Substitutions in a minibinder against CheW

The surface that this binder covered on the chemotaxis protein CheW from Thermosynechococcus combined a largely nonpolar loop, strands bearing hydrophobic side chains, a polar turn and a helix near the C-terminus. The binder was a 70-residue protein with three helices. All structures and binding effects described here were inferred by computation, and none was observed experimentally.

Target sequence: MLGAAPSLNHGEGRGGTLRDRPQGAPYLRLFVHDQLTALLPMTEIQQVLVIPPQQLTVIPNMAAVVMGLLNFRNRIVWVLDLAQLLHLDPLEVDTPLLTIAVLQTAKGYLGLALKEVRGIIRLPEGAIQSPVGTVSAALVPYLKGCCHLGEELFFILDGAAIAERSYSSVLTVDVG

Starting binder: QTLTEKIIAEVRELFAPALIQGEEKSLKEQKKIVEKLLKRLKRERKPGDKDGEKYEKFLKKLIKTLEKNN

Folding the sequences together gives this model.
Amino acid sequence: MLGAAPSLNHGEGRGGTLRDRPQGAPYLRLFVHDQLTALLPMTEIQQVLVIPPQQLTVIPNMAAVVMGLLNFRNRIVWVLDLAQLLHLDPLEVDTPLLTIAVLQTAKGYLGLALKEVRGIIRLPEGAIQSPVGTVSAALVPYLKGCCHLGEELFFILDGAAIAERSYSSVLTVDVG
Amino acid sequence: QTLTEKIIAEVRELFAPALIQGEEKSLKEQKKIVEKLLKRLKRERKPGDKDGEKYEKFLKKLIKTLEKNN
């Protein structure tokens, strides 16, 4: 009497489905600024907007990273310059249109203004490496990691971390 | 704490990110609060206050933003 485990053959070969090549998780490819090409997990994105910059309601005397307020789906959403959050040169706003990735986070919606969206890339989990040693220490808290695709290096943004740090340091209300 | 500092603090609080399960004020309720802030600013700011003028323009535009139905 051999204690043979049930043969996980053919019909139970839904392991075949599990052994199918991984599709990888989808990422939105972003050109944040000429200085950075990044990926943002699609699961963190509610919508991408392309709107005239004049639709933002600019708030006086705020940090430059705060580009303004936007009405999105009957909610007021803060819009931040992603390049400035990542310690890069400010996004140019003298263009006809502004691209905004609206994040859905545990704390609500947040708009991230960026230069351009360039499609979707799928990555297996094993493709993502630690960004430590490759990027400045100031960027590391905003990243899930990095990956090489051909000769190009992509930085994997952590939308939840971006939102959390923005709410705690940029958008906080000072109570006296 | 200056009048404009109080106004911006109220705006930040009004639009602070809502908790997932939290209750949010409607656009109509938010608009009423902003209209009250505008009235207070107009009443209390001093003549020639450049900051006050900037905040008046901001609050007027914010009211229009709150009126959009998208």

Each candidate made one substitution in the working design, meaning the best binder so far, and was compared with it.

Judged against the starting design, F58L was predicted to bind far more weakly. In the binder's third helix, Phe58 had lain across target Thr57, Val58, Ile59 and Pro60, whereas leucine kept only Pro60. The ring's broad coverage of this loop probably mattered, and new contacts elsewhere did not compensate.

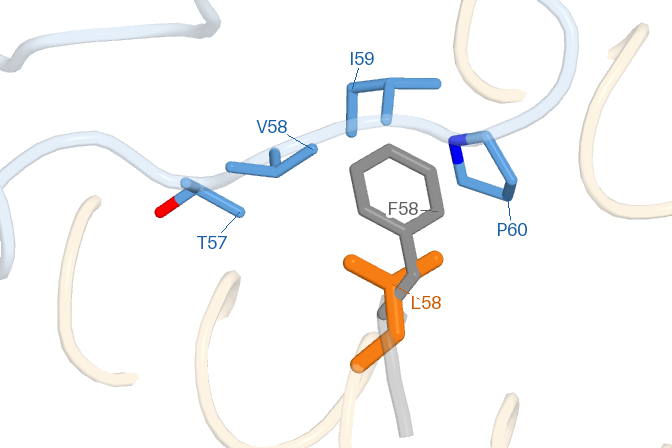
F58L beside target Thr57 to Pro60, with the old side chain gray, the new one orange and target residues blue. Here and below, any dashes link polar atoms that lie close in one sampled model; some don't hold up in repeat predictions, and the text doesn't count them.

The next entry, F15V in the first helix, was a predicted regression. Binder Phe15 had nestled against target Leu69, Ile76 and Trp78, with a backbone hydrogen bond to Trp78. Valine lost both Leu69 and that bond, suggesting that it was too short for this hydrophobic patch.

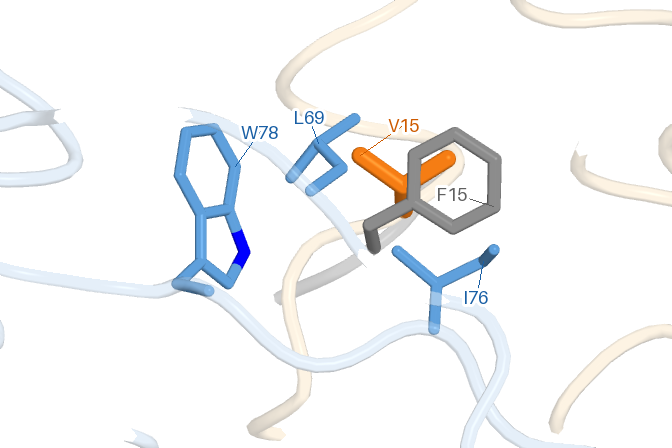
F15V beside target Leu69, Ile76 and Trp78.

Adding F58G to the binder was expected to make binding far weaker. With no side chain, glycine only grazed the target loop, and binder Lys61 lost its hydrogen bonds to the backbone of target Gln54 and Leu56. Glycine's flexibility may also have loosened the helix.

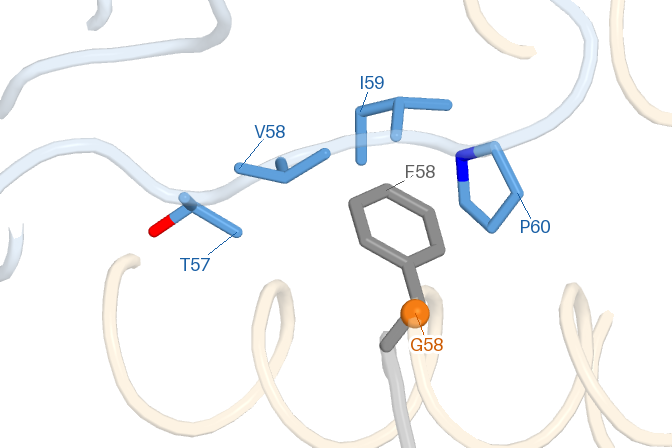
F58G beside target Thr57 to Pro60.

K68Q, in the binder's C-terminal loop, was modelled as a probable improvement. Glutamine kept the backbone hydrogen bond to target Asn71 and also rested against that residue, while binder Asn70 gained hydrogen bonds to target Asn71 and Asn74. A neutral amide apparently helped the tail settle on this polar turn. K68Q was carried forward.

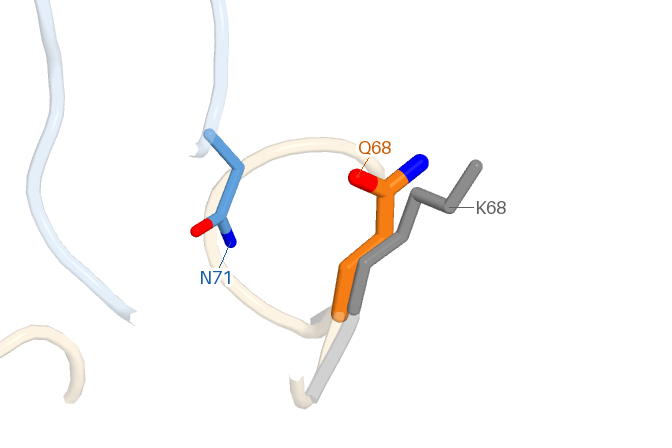
K68Q beside target Asn71.

As for the Q1F candidate, it was predicted to bind about the same and was not kept. Neither residue at the binder's N-terminus made lasting contact with CheW, so the ring presumably added no useful buried surface.

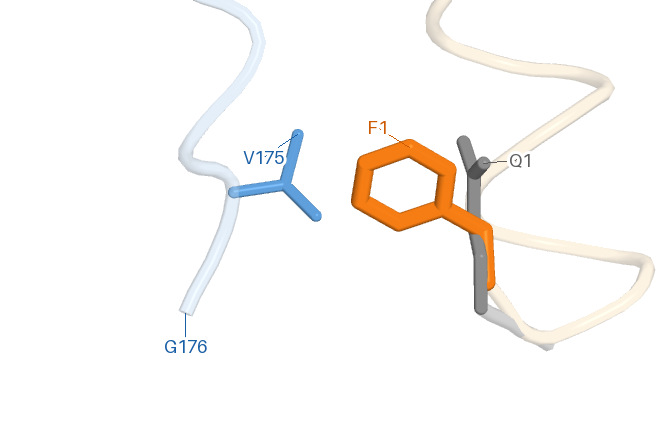
Q1F with target Val175 and Gly176.

Against the target, the I8R candidate was computed to perform better than the working design. Ile8, in the binder's first helix, had only brushed target Ile59, Pro60 and Met62. Arginine lay along target Asn61, Met62 and Asp174, forming a salt bridge with the last, and binder Tyr55 switched its hydrogen bond from target Asn61 to the Pro60 backbone. Greater reach and a polar tip plausibly helped. I8R joined the working design.

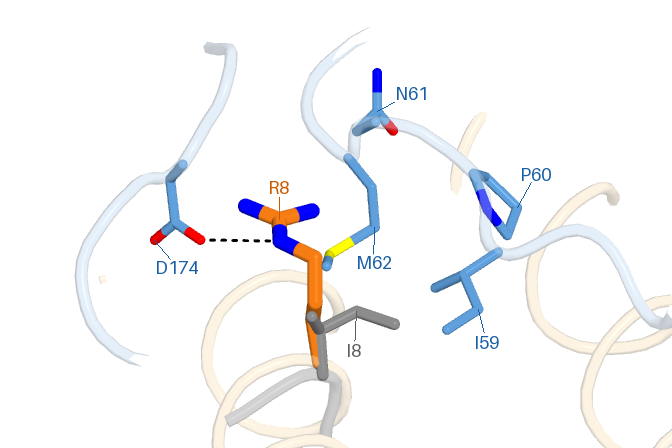
I8R beside target Ile59 to Met62 and Asp174.

Judged against this new working design, R8Y conferred no appreciable change in predicted binding. The pose shifted, and tyrosine met target Ile59, Met62, Trp78, Leu171 and Val173, hydrogen bonding to the Leu171 backbone. This burial may have offset the loss of salt bridges from binder Arg8 and Arg12 to target Asp174. Arginine stayed.

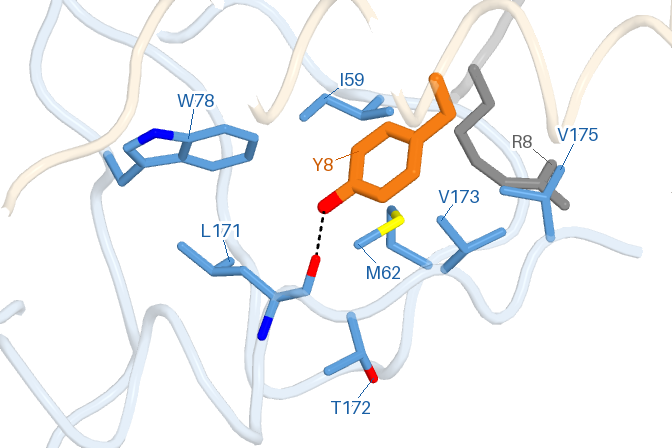
R8Y among target residues including Ile59, Met62, Trp78, Leu171 and Val173.

The L62E entry, in the third helix, was a large predicted regression. Binder Leu62 had leaned on target Thr57, but with glutamate the binder could not be placed reliably, leaving no new contacts to interpret. Burying a charge in mostly nonpolar surroundings was one possible cause.

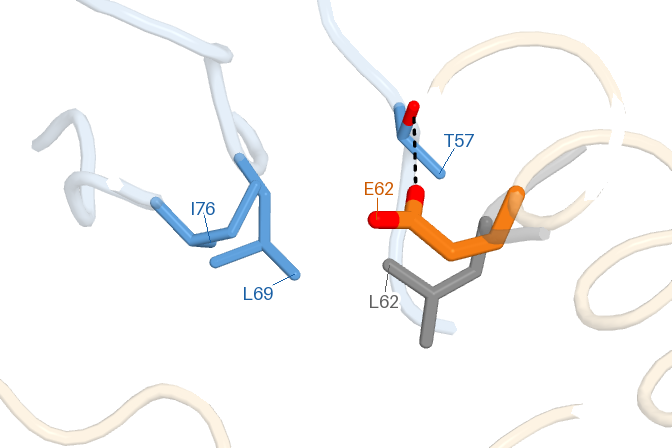
L62E with target Thr57, Leu69 and Ile76.

Adding L66V was expected to leave binding much the same. At this third-helix position, both side chains touched target Ile76, so a smaller hydrophobic residue seemed sufficient. Leucine was retained.

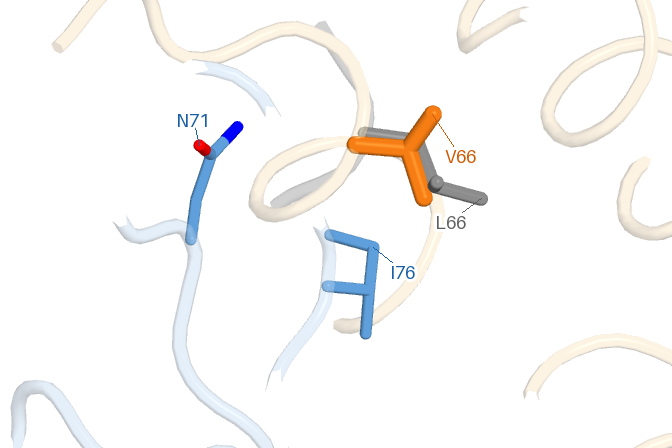
L66V beside target Asn71 and Ile76.

R8Q was modelled as a probable wash and was set aside. Glutamine gave up the salt bridge to target Asp174, but stayed against Met62 and hydrogen bonded to the backbone of Pro60 and Asn61. Positive charge therefore appeared dispensable when other contacts replaced it.

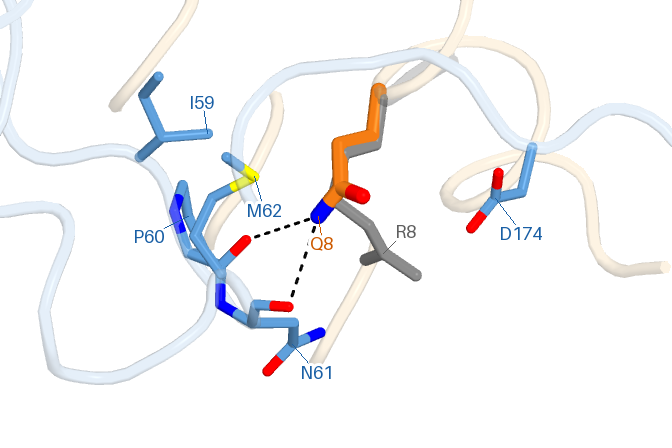
R8Q beside target Ile59 to Met62 and Asp174.

With the L27M candidate, predicted binding was about the same. Leu27, in the binder's second helix, had touched target Asn74 and Ile76, while the more flexible methionine kept only Asn74. That contact with Ile76 seemed to count for little, and leucine remained.

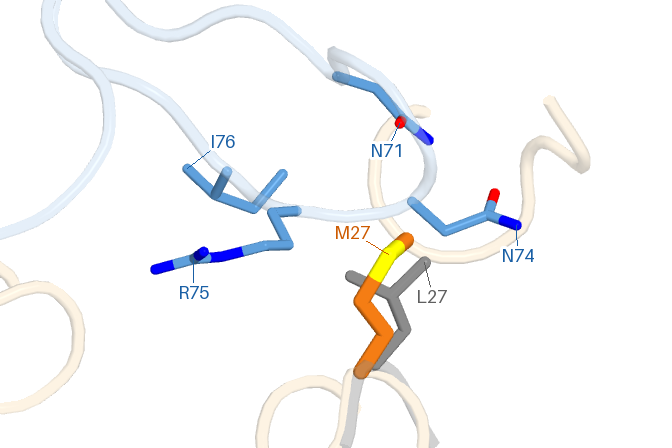
L27M beside target Asn71, Asn74, Arg75 and Ile76.

Against the target, the R8K candidate was computed to perform worse than the working design. Despite its charge, lysine lost the contacts with target Met62 and Asp174 and scarcely reached Asn61. Binder Phe15 also parted from target Leu69, and binder Tyr55 lost its hydrogen bond to the target backbone. In this setting, charge alone apparently did not secure the contacts.

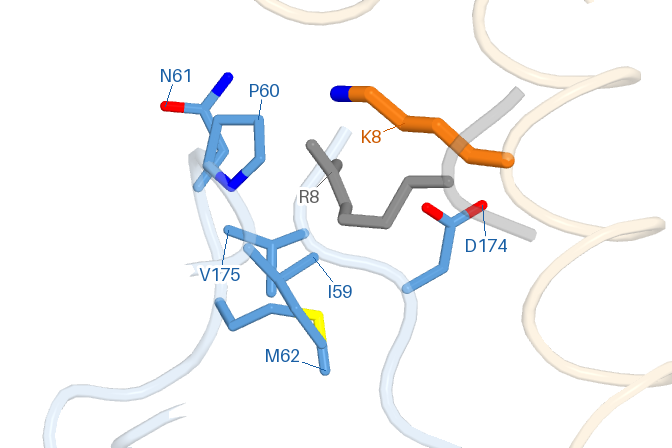
R8K beside target Ile59 to Met62, Asp174 and Val175.

Compared with the working design, T65S left predicted binding essentially unchanged and was not adopted. At this third-helix position, serine kept the backbone hydrogen bond to target Asn71, but lost threonine's packing there and its hydrogen bond to target Thr57. Binder Leu62 moved from target Thr57 to Leu69, perhaps compensating.

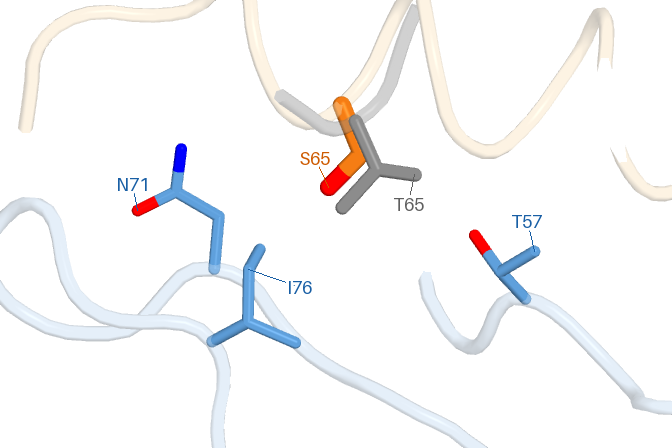
T65S beside target Thr57, Asn71 and Ile76.

The P17Y entry, in the first helix, was a predicted step backward. Binder Pro17 had rested against target Lys107 and Tyr167, whereas tyrosine found no steady partner. Binder Leu19 and Ile20 gained contacts, but Arg8 and Arg12 lost their salt bridges to target Asp174. Replacing the compact, rigid proline may have altered how the whole helix sat.

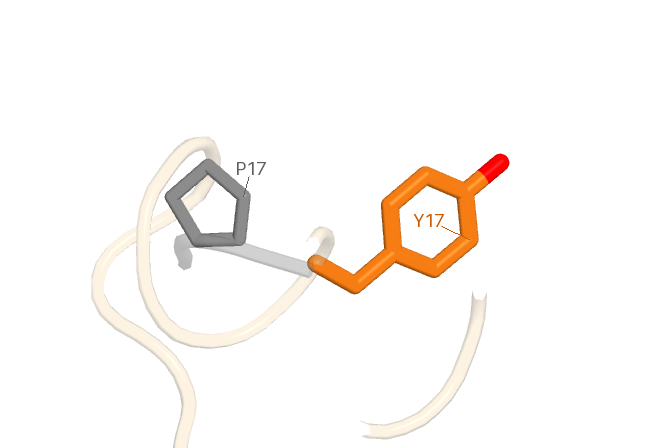
P17Y with the old binder laid onto the new pose and no target residue close enough to draw.

Adding Q21G, in the loop after the first helix, was expected to make binding tighter. Glutamine had made no lasting contact, and glycine only skimmed target Lys107. Nearby, however, binder Leu19 settled against target Trp78, Leu110 and Tyr167, while binder Pro17 left target Lys107 and Tyr167. The benefit was probably indirect, with glycine's backbone freedom letting leucine reach a hydrophobic patch. Q21G was carried forward.

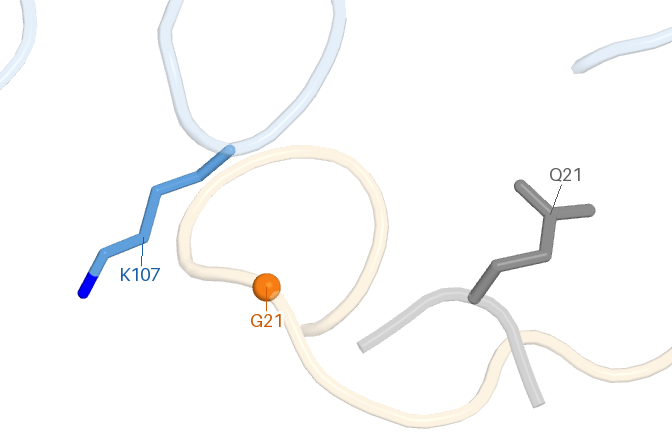
Q21G near target Lys107, with the old binder laid onto the new pose.

L66V, applied to the updated working design, was modelled as a probable wash. Valine again preserved the contact with target Ile76. New contacts from binder Arg12 to the target Val170 backbone and from binder Thr65 to target Leu70 brought no evident advantage, so leucine stayed.

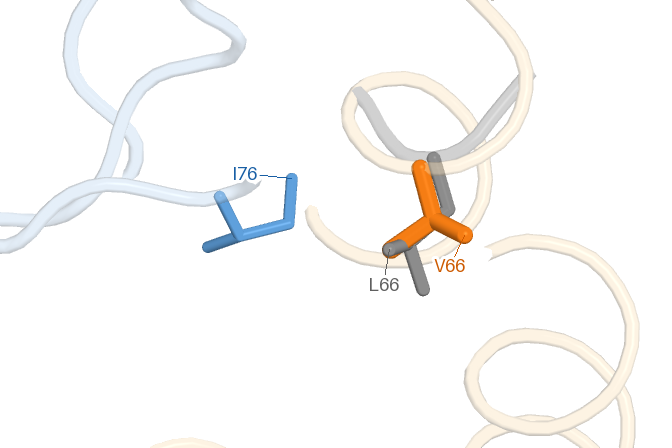
L66V beside target Ile76.

As for the F58T candidate, it was predicted to bind about the same. Threonine covered less of the target loop than phenylalanine, but touched Pro60 and hydrogen bonded to the Val58 backbone, while binder Tyr55 reached target Ile59. Its hydroxyl may have offered compensation that leucine and glycine could not, although those were tried in an earlier design. Phenylalanine was retained.

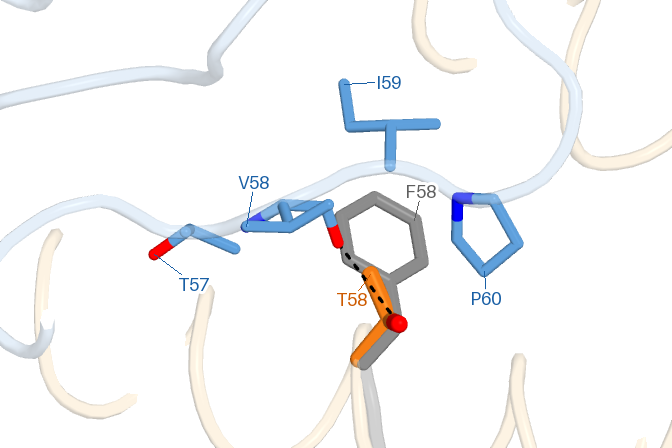
F58T beside target Thr57 to Pro60.

Against the target, R8K in the current background was computed to perform on par with the working design and was not kept. Binder Arg8 now touched target Asn61 and Met62 without the Asp174 salt bridge. Lysine kept Met62 and hydrogen bonded to the Asn61 backbone, so it probably sacrificed less than before.

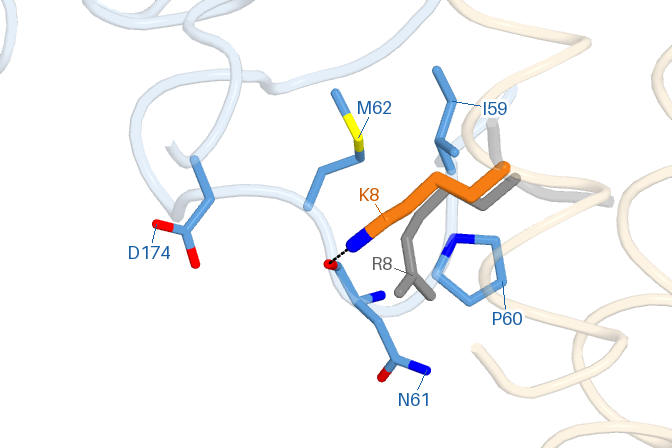
R8K beside target Ile59 to Met62 and Asp174.

The best design overall carried I8R, Q21G and K68Q. It was predicted to bind far better than the start, with a confidently modelled interface.

Final binder: QTLTEKIRAEVRELFAPALIGGEEKSLKEQKKIVEKLLKRLKRERKPGDKDGEKYEKFLKKLIKTLEQNN

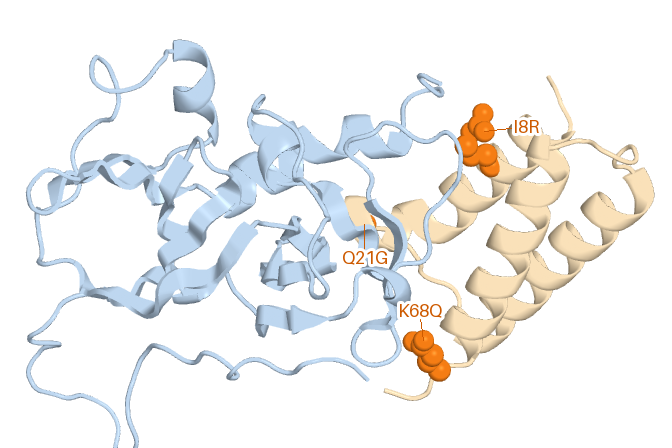
The final complex, with the target pale blue, the binder pale orange and side chains differing from the start as orange spheres.

The predictions favored a binder with a hydrophobic center and polar edges. At the center, binder Phe15 covered target Leu69, Ile76 and Trp78, while binder Phe58 and Leu62 met the target loop from Thr57 to Pro60, flanked by hydrogen bonds from binder Tyr55 and Lys61. Binder position 58 suited a broad ring or, in the later design, a threonine that bonded to the target backbone. Glycine at binder position 21 was favored, apparently because it brought Leu19 onto target Trp78, Leu110 and Tyr167.

At the edges, the predictions favored glutamine at binder position 68 beside target Asn71, and a long side chain with a polar tip at position 8 that reached target Met62. Arginine, tyrosine and glutamine served comparably there, while lysine depended on the background. Binder positions 27, 65 and 66 tolerated conservative substitutions. The changes to avoid, as modelled, were valine at binder position 15, tyrosine at 17 and, above all, leucine or glycine at 58 and glutamate at 62.